# Shaping a minibinder against YbeY

The target is YbeY from Gammaproteobacteria, an endoribonuclease involved in ribosomal RNA maturation. The site combines charged and hydrophobic strand residues, a neighbouring helix, and a largely hydrophobic loop containing a short helical turn.

Target sequence: MLDLQIESASTSIPAKTDIERFIVAALAAVDHPSDTELTIRIVDKTESAQLNKQYRQKDKATNVLSFPSTIPKEMNIQFLGDLVICAPILEAEAVEQGKTLSAHWAHICVHGCLHLLGYDHTEDNEAEIMEAIETRVLVAMGFSPPYTPA

Starting binder, 94 residues: MSLRESIEELEEIAEELREIRDSEEFREGIRDPEGRVRYLRELLRIRREFFEVYRRVRRASRGRPLNDPELFERKMEVARIYQELRDEIERAAQ

This is the structural model for those sequences.
């Protein structure tokens, strides 16, 4: 179940049902319950930069920030946490990378969801695992592989 | 909703859980299967109340976690008592 908060002036934001499809596909790829909840907040550059500075000490907007759930495990609540996605950054990245907006939104949603699930890409072997999952999910949904070399 | 109001709601939830834990009605009720189902249903309702408070805090903070020690302690207190009650129901079913 998706709690979608749109706080961006962008006209490129996918329909809620499309975003839900991306999230369900990511959860299915790792055998995570499909009734899991998360929040996606879609913002412009100012809010993204404020959050990135406050929590990662980087004074610039970024494409996605992930804030895992802090619900104690004992409560047995299926809530992953929050993603904060900067729509203008996704638009710029799609142009730069020669991707459709749809494909790039799908990739970033899947990427952020996997981060909330505990996947990481700071080490090479972790990155290979995470990128392999992202690729499988995107290809299964009919998108091109996101990490194809030129 | 203010952070103080959220902490107060979590305190009320913890009190509700303690009242169940400390009641003779609970100890007697979980001895039979219908009572265990009834109390599991009650715990699920209380868990939903907890999640609604938690979600309101996250929405007010625009998705970012709050670093408030009292909020943290109240969340952990609710979780500990909730788990104790779940464990007692499970033991009573064995």
């Amino acid at each position: 179940m998706l709690d979608l908060q749109i706080e961006s002036a962008s006209t490129s934001i996918p329909a809620k049902t499309d975003i839900e499809r991306f999230i369900v596909a990511a959860l299915a790829a790792v055998d995570h319950p499909s009734d899991t909840e998360l929040t996606i907040r879609i913002v412009d550059k100012t809010e993204s930069a404020q959050l990135n500075k406050q929590y990662r000490q980087k004074d610039k907007a970024t494409n996605v920030l992930s804030f895992p759930s802090t619900i104690p495990k004992e409560m047995n609540i299926q809530f992953l946490g929050d993603l904060v996605i900067c729509a203008p950054i996704l638009e710029a990245e799609a142009v730069e990378q020669g991707k459709t907006l749809s494909a790039h939104w799908a990739h970033i949603c899947v990427h952020g969801c996997l981060h909330l699930l505990g996947y990481d890409h700071t080490e090479d072997n972790e990155a290979e695992i995470m990128e392999a999952i992202e690729t499988r999910v995107l290809v299964a949904m009919g998108f091109s592989p996101p990490y194809t070399p030129a | 909703m203010s952070l103080r109001e959220s902490i107060e709601e979590l305190e009320e939830i913890a009190e509700e859980l303690r009242e169940i834990r400390d009641s003779e009605e609970f100890r007697e009720g979980i001895r039979d299967p219908e009572g265990r189902v009834r109390y599991l249903r009650e715990l699920l309702r209380i868990r939903r109340e907890f999640f609604e408070v938690y979600r309101r805090v996250r929405r007010a903070s625009r998705g970012r976690p709050l670093n408030d020690p009292e909020l943290f302690e109240r969340k952990m207190e609710v979780a500990r008592i909730y788990q104790e009650l779940r464990d007692e129901i499970e033991r009573a079913a064995q």

The binder's helix 3 lays F50, F51 and Y54 against the target's T70–F79 stretch, while its arginines reach the target's D3, E37 and D82. The following binder loop meets target Y55 and F67, and helix 4 covers target P72 and M75. All structures and binding effects here are computed rather than measured, so they may be mistaken. Each mutant is made from, and compared with, the best design so far, called the template.

## Helix 3 and its neighbours

The first mutant, F50→Y, ranks worse and is dropped. Either ring rests against target M75 and I77, so the contacts don't explain the difference. The added hydroxyl may be poorly suited to such nonpolar surroundings.

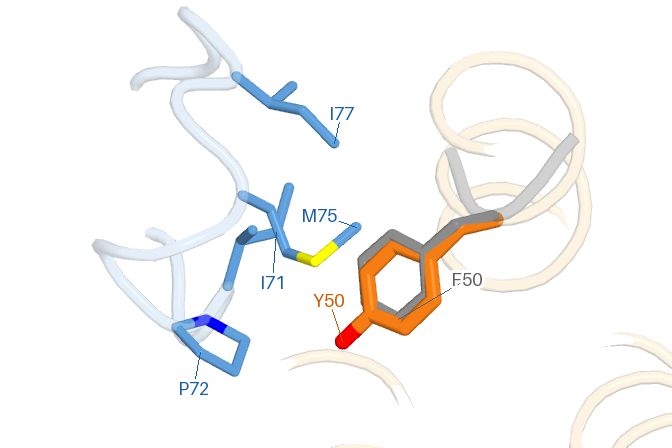
F50→Y beside target I71, P72, M75 and I77, with the old side chain gray, the new one orange and target residues blue. The close-ups each come from a single predicted structure, whose polar contacts are dashed; the text follows the consensus of the predictions, so the two can differ.

R59→Y + M76→W + Y82→L is predicted to be severely damaging. In the template, R59 forms a salt bridge with target D3, M76 touches target P72, and Y82 leans on target M75. The mutant cannot be placed reliably on the target, and the lost charge and altered bulk are both possible causes.

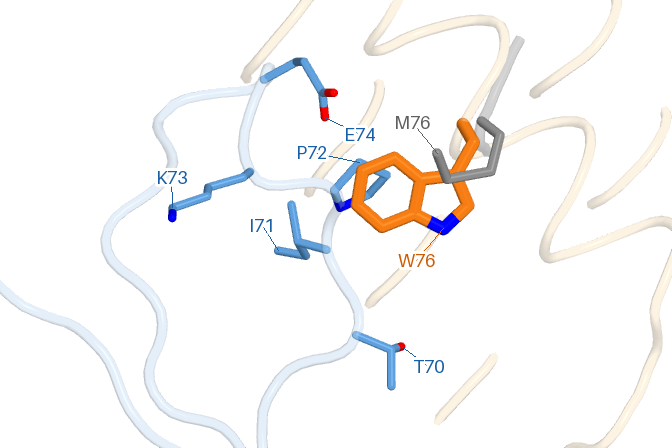
M76→W, laid onto the earlier design's pose, beside target residues T70 to E74.

With F51→L, the modelled interaction gets much weaker. The phenylalanine sits among target E37, I71, I77 and F79, whereas the leucine mutant finds no convincing binding mode. This template, which stays in place, seems to depend on the broad ring to cover that patch.

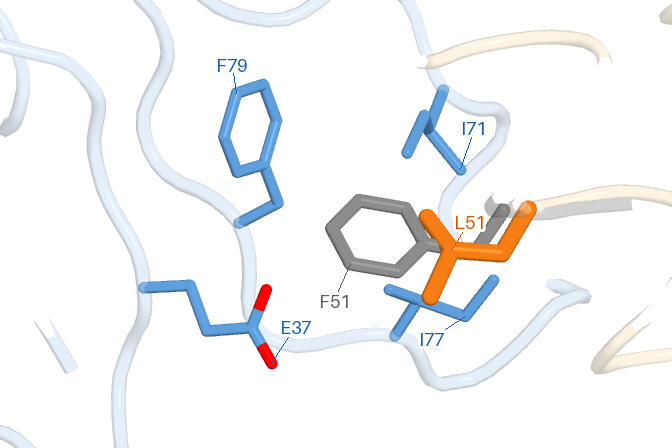
F51→L among target E37, I71, I77 and F79.

R62→K underperforms in silico. From the binder's loop, arginine lies against target R41 and E47, but lysine keeps only the R41 contact. Since the charge is unchanged, arginine's reach or flat guanidinium group probably matters.

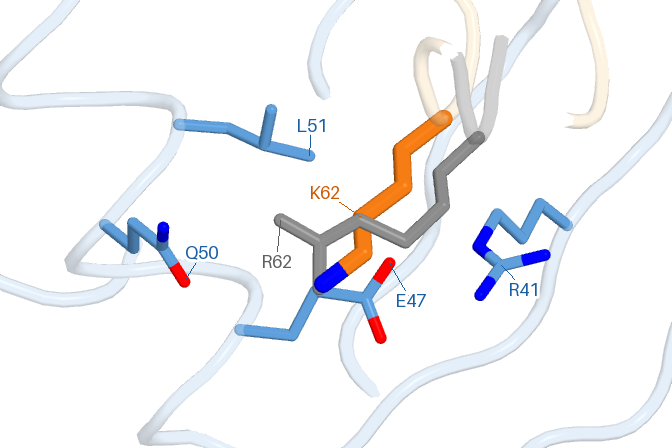
R62→K near target R41, E47, Q50 and L51.

The combination R47→Y + R59→V + P65→F ranks far worse. It replaces an arginine hydrogen-bonded to the backbone of target M75 and N76, another paired with target D3, and a proline resting on target F67. No trustworthy complex emerges, and the blame cannot be assigned to any one edit.

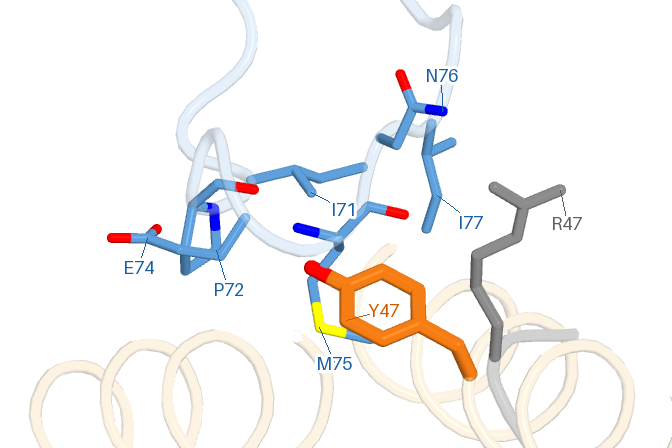
R47→Y, laid onto the earlier design's pose, near target M75, N76 and I77.

R47→Q alone is predicted to be harmful, so the starting design remains the template. Glutamine preserves the hydrogen bonds to the backbone of target M75 and N76 and still touches target I77, but no longer lies against M75. That lost packing may be the cost, which a new contact between binder Y82 and target E74 does not repay.

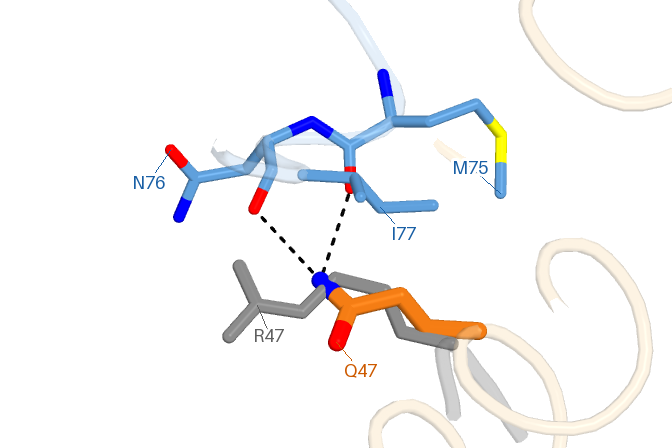
R47→Q beside target M75, N76 and I77.

## The binder's loop and the target's strands

R47→Q + R55→K + G63→Y ranks better and becomes the template. Where glycine only grazed target F67 and D82, tyrosine settles against target R41, L51, F67, D82 and V84, and its backbone hydrogen-bonds to target Y55. The salt bridges also rearrange: binder position 55 switches from target E37 to D3, which binder R59 releases, and binder R48 takes up E37. Q47 keeps the hydrogen bonds to the target backbone. Filling the space over the strands is an attractive explanation, though this mutant does not isolate it.

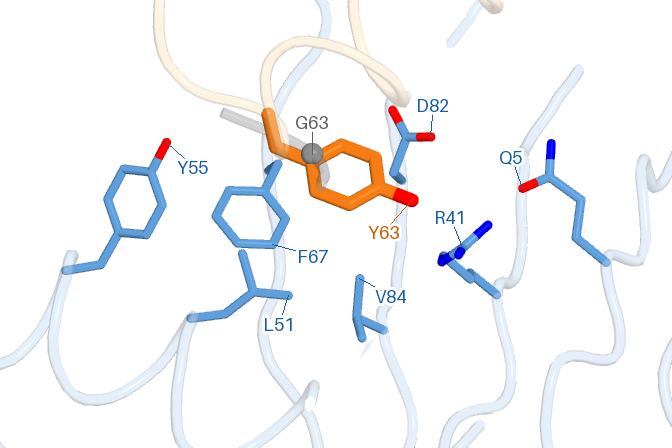
G63→Y, with the old binder laid onto the new pose, among target R41, L51, Y55, F67, D82 and V84.

The modelled interaction gets weaker with Y63→H, and the tyrosine stays. Histidine still touches target R41 and D82 and adds a hydrogen bond to D82, but gives up target L51, F67 and V84. The salt bridges of binder R48 and K55 also disappear. Hydrophobic coverage appears to be worth more here than the extra polar bond.

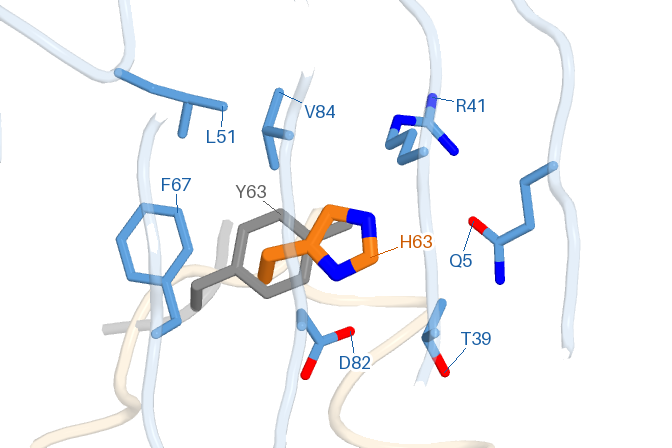
Y63→H near target R41, L51, F67, D82 and V84.

Q47→E + R48→I + R64→K is predicted to be very harmful. Glutamate loses the hydrogen bonds to the backbone of target M75 and N76, plausibly because a carboxylate cannot donate to carbonyls. Isoleucine abandons the salt bridge with target E37, and lysine keeps a backbone bond to target Y55 but leaves target Q54. Binder K55 also parts from target D3. Any of these losses could contribute, and none of the edits is kept.

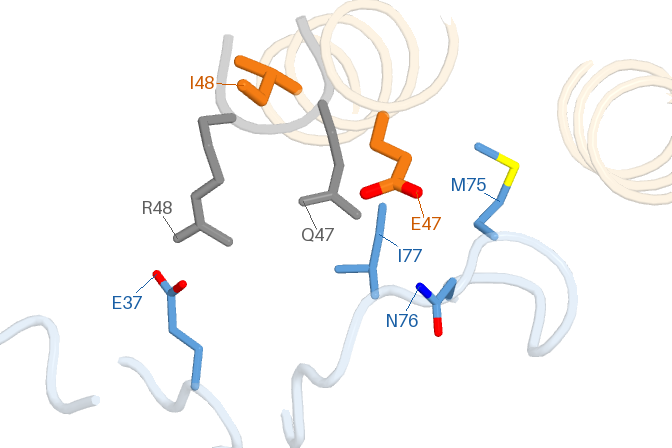
Q47→E + R48→I beside target E37, M75, N76 and I77.

## Around the target's T70–F79 stretch

A79→E underperforms badly in silico. The alanine on helix 4 fits against target P72 and M75, and with glutamate there the binder has no well-defined placement. A larger, charged side chain probably cannot be accommodated in this close, nonpolar contact.

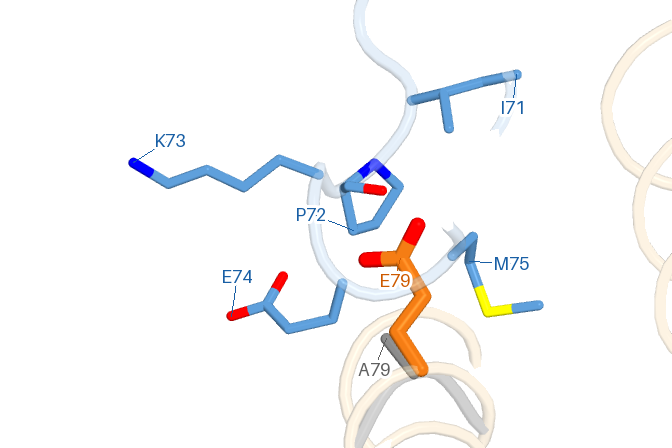
A79→E, laid onto the earlier design's pose, facing target residues I71 to M75.

L66→E is predicted to be advantageous and joins the template. Leucine has no consistent partner on the target, whereas glutamate touches target T70 and hydrogen-bonds to it. Nearby, binder K75 gains a bond to the backbone of T70 and binder R58 meets target F79, although binder Y54 loses its packing against T70. The likely benefit is that an idle loop position now engages a polar group.

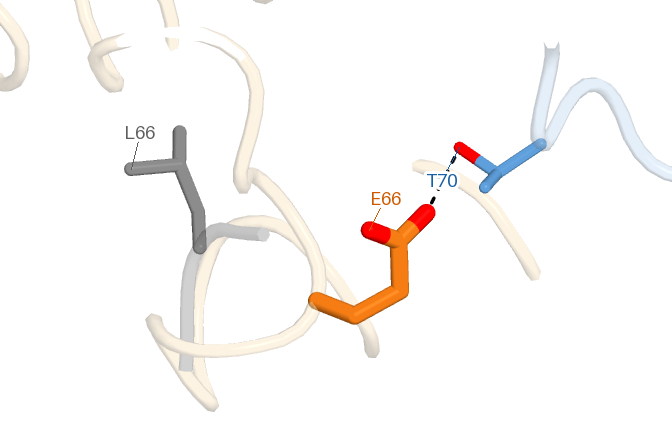
L66→E next to target T70.

F51→L + R64→G + Y82→F is predicted to be tolerated, ranking about level with the template, which is retained. Leucine holds target I77 and F79 but lets go of E37 and I71. Glycine meets target Y55 through a backbone hydrogen bond, and phenylalanine covers target M75 as tyrosine did. Since F51→L alone ranks far worse in the starting design, its cost evidently depends on context. Either the contacts acquired since or the accompanying edits may compensate.

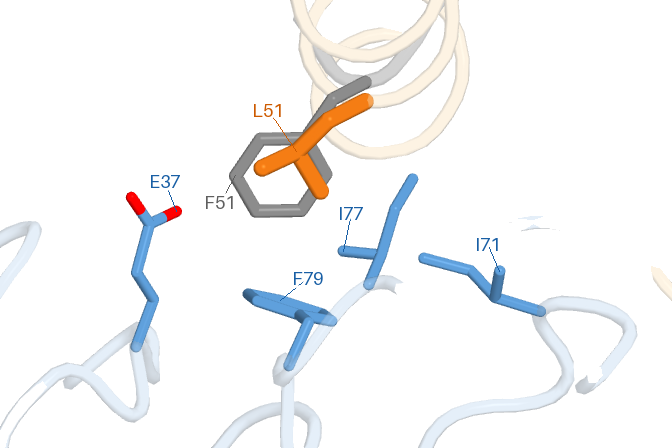
F51→L facing target E37, I71, I77 and F79.

For F51→L + Y63→P + Y82→L, the modelled interaction gets far weaker. Aromatic rings vanish together from the target's I71/I77/F79 patch, its L51/F67/V84 patch and its M75, and no reliable arrangement remains. Proline may also distort the binder's loop, but the individual effects cannot be separated.

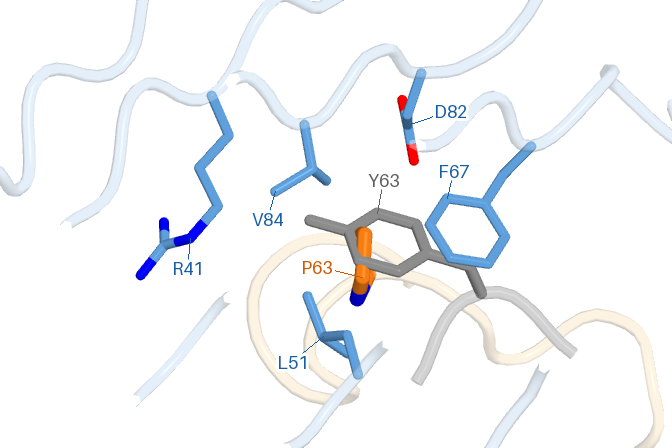
Y63→P among target R41, L51, F67, D82 and V84.

K75→F outperforms the template in silico and is carried forward. Lysine hydrogen-bonds to the backbone of target T70 and rests on target P72, while phenylalanine merely brushes P72, so the local contacts don't explain the gain. A small shift of the binder may contribute, as its Q47 now touches target M75 and its R59 target Q5.

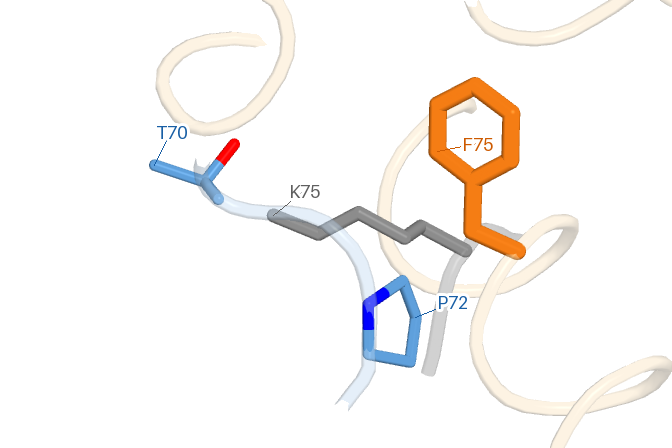
K75→F near target T70 and P72.

F51→M + Y54→I + R62→Q ranks far worse and is discarded. In the template, F51 and Y54 share target I71 and F79, Y54 hydrogen-bonds to target T70 and the backbone of T70 and I71, and R62 lies along target L51, Q54 and Y55. The mutant yields no credible complex. Losing both rings and the tyrosine hydroxyl could account for this, as could shortening the loop residue.

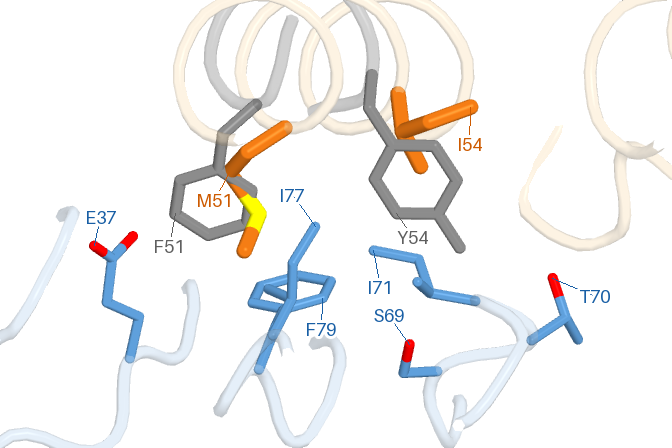
F51→M + Y54→I beside target E37, T70, I71, I77 and F79.

## The interface as a whole

The best design carries R47→Q + R55→K + G63→Y + L66→E + K75→F. It ranks far better than the start, and its interface is predicted with confidence.

Final sequence: MSLRESIEELEEIAEELREIRDSEEFREGIRDPEGRVRYLRELLRIQREFFEVYKRVRRASRYRPENDPELFERFMEVARIYQELRDEIERAAQ

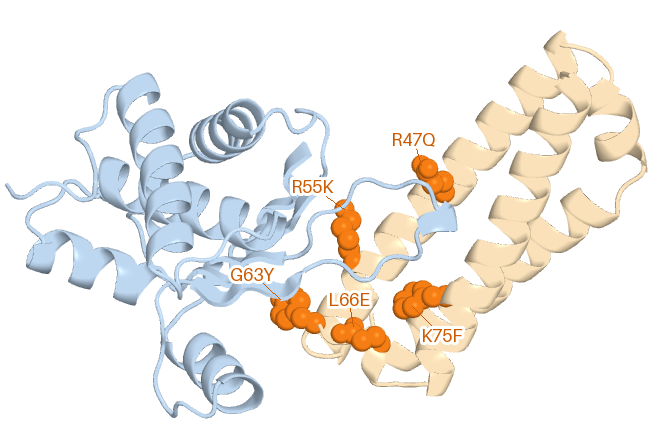
The final complex, with the target pale blue, the binder pale orange and side chains that differ from the start as orange spheres.

On helix 3, the predictions favor an aromatic core of F50, F51 and Y54 against target I71, M75, I77 and F79, with Y54 also bonding to target T70. Around that core they favor a hydrogen-bond donor at binder position 47 and positive side chains at 48, 55 and 58, facing target E37, D3 and D82 respectively.

In the binder's loop, they prefer arginine to lysine at 62, tyrosine at 63 to cover target L51, F67 and V84, and glutamate at 66 to engage target T70. On helix 4, small A79 suits target P72 and M75, and phenylalanine is preferred to lysine at binder position 75 for reasons that remain unclear.

The predictions argue against a hydroxyl on the binder's ring at 50, histidine at 63 and glutamate at 79. Leucine at 51 is tolerated in only one of the settings tried, and removing several interface rings at once is best avoided.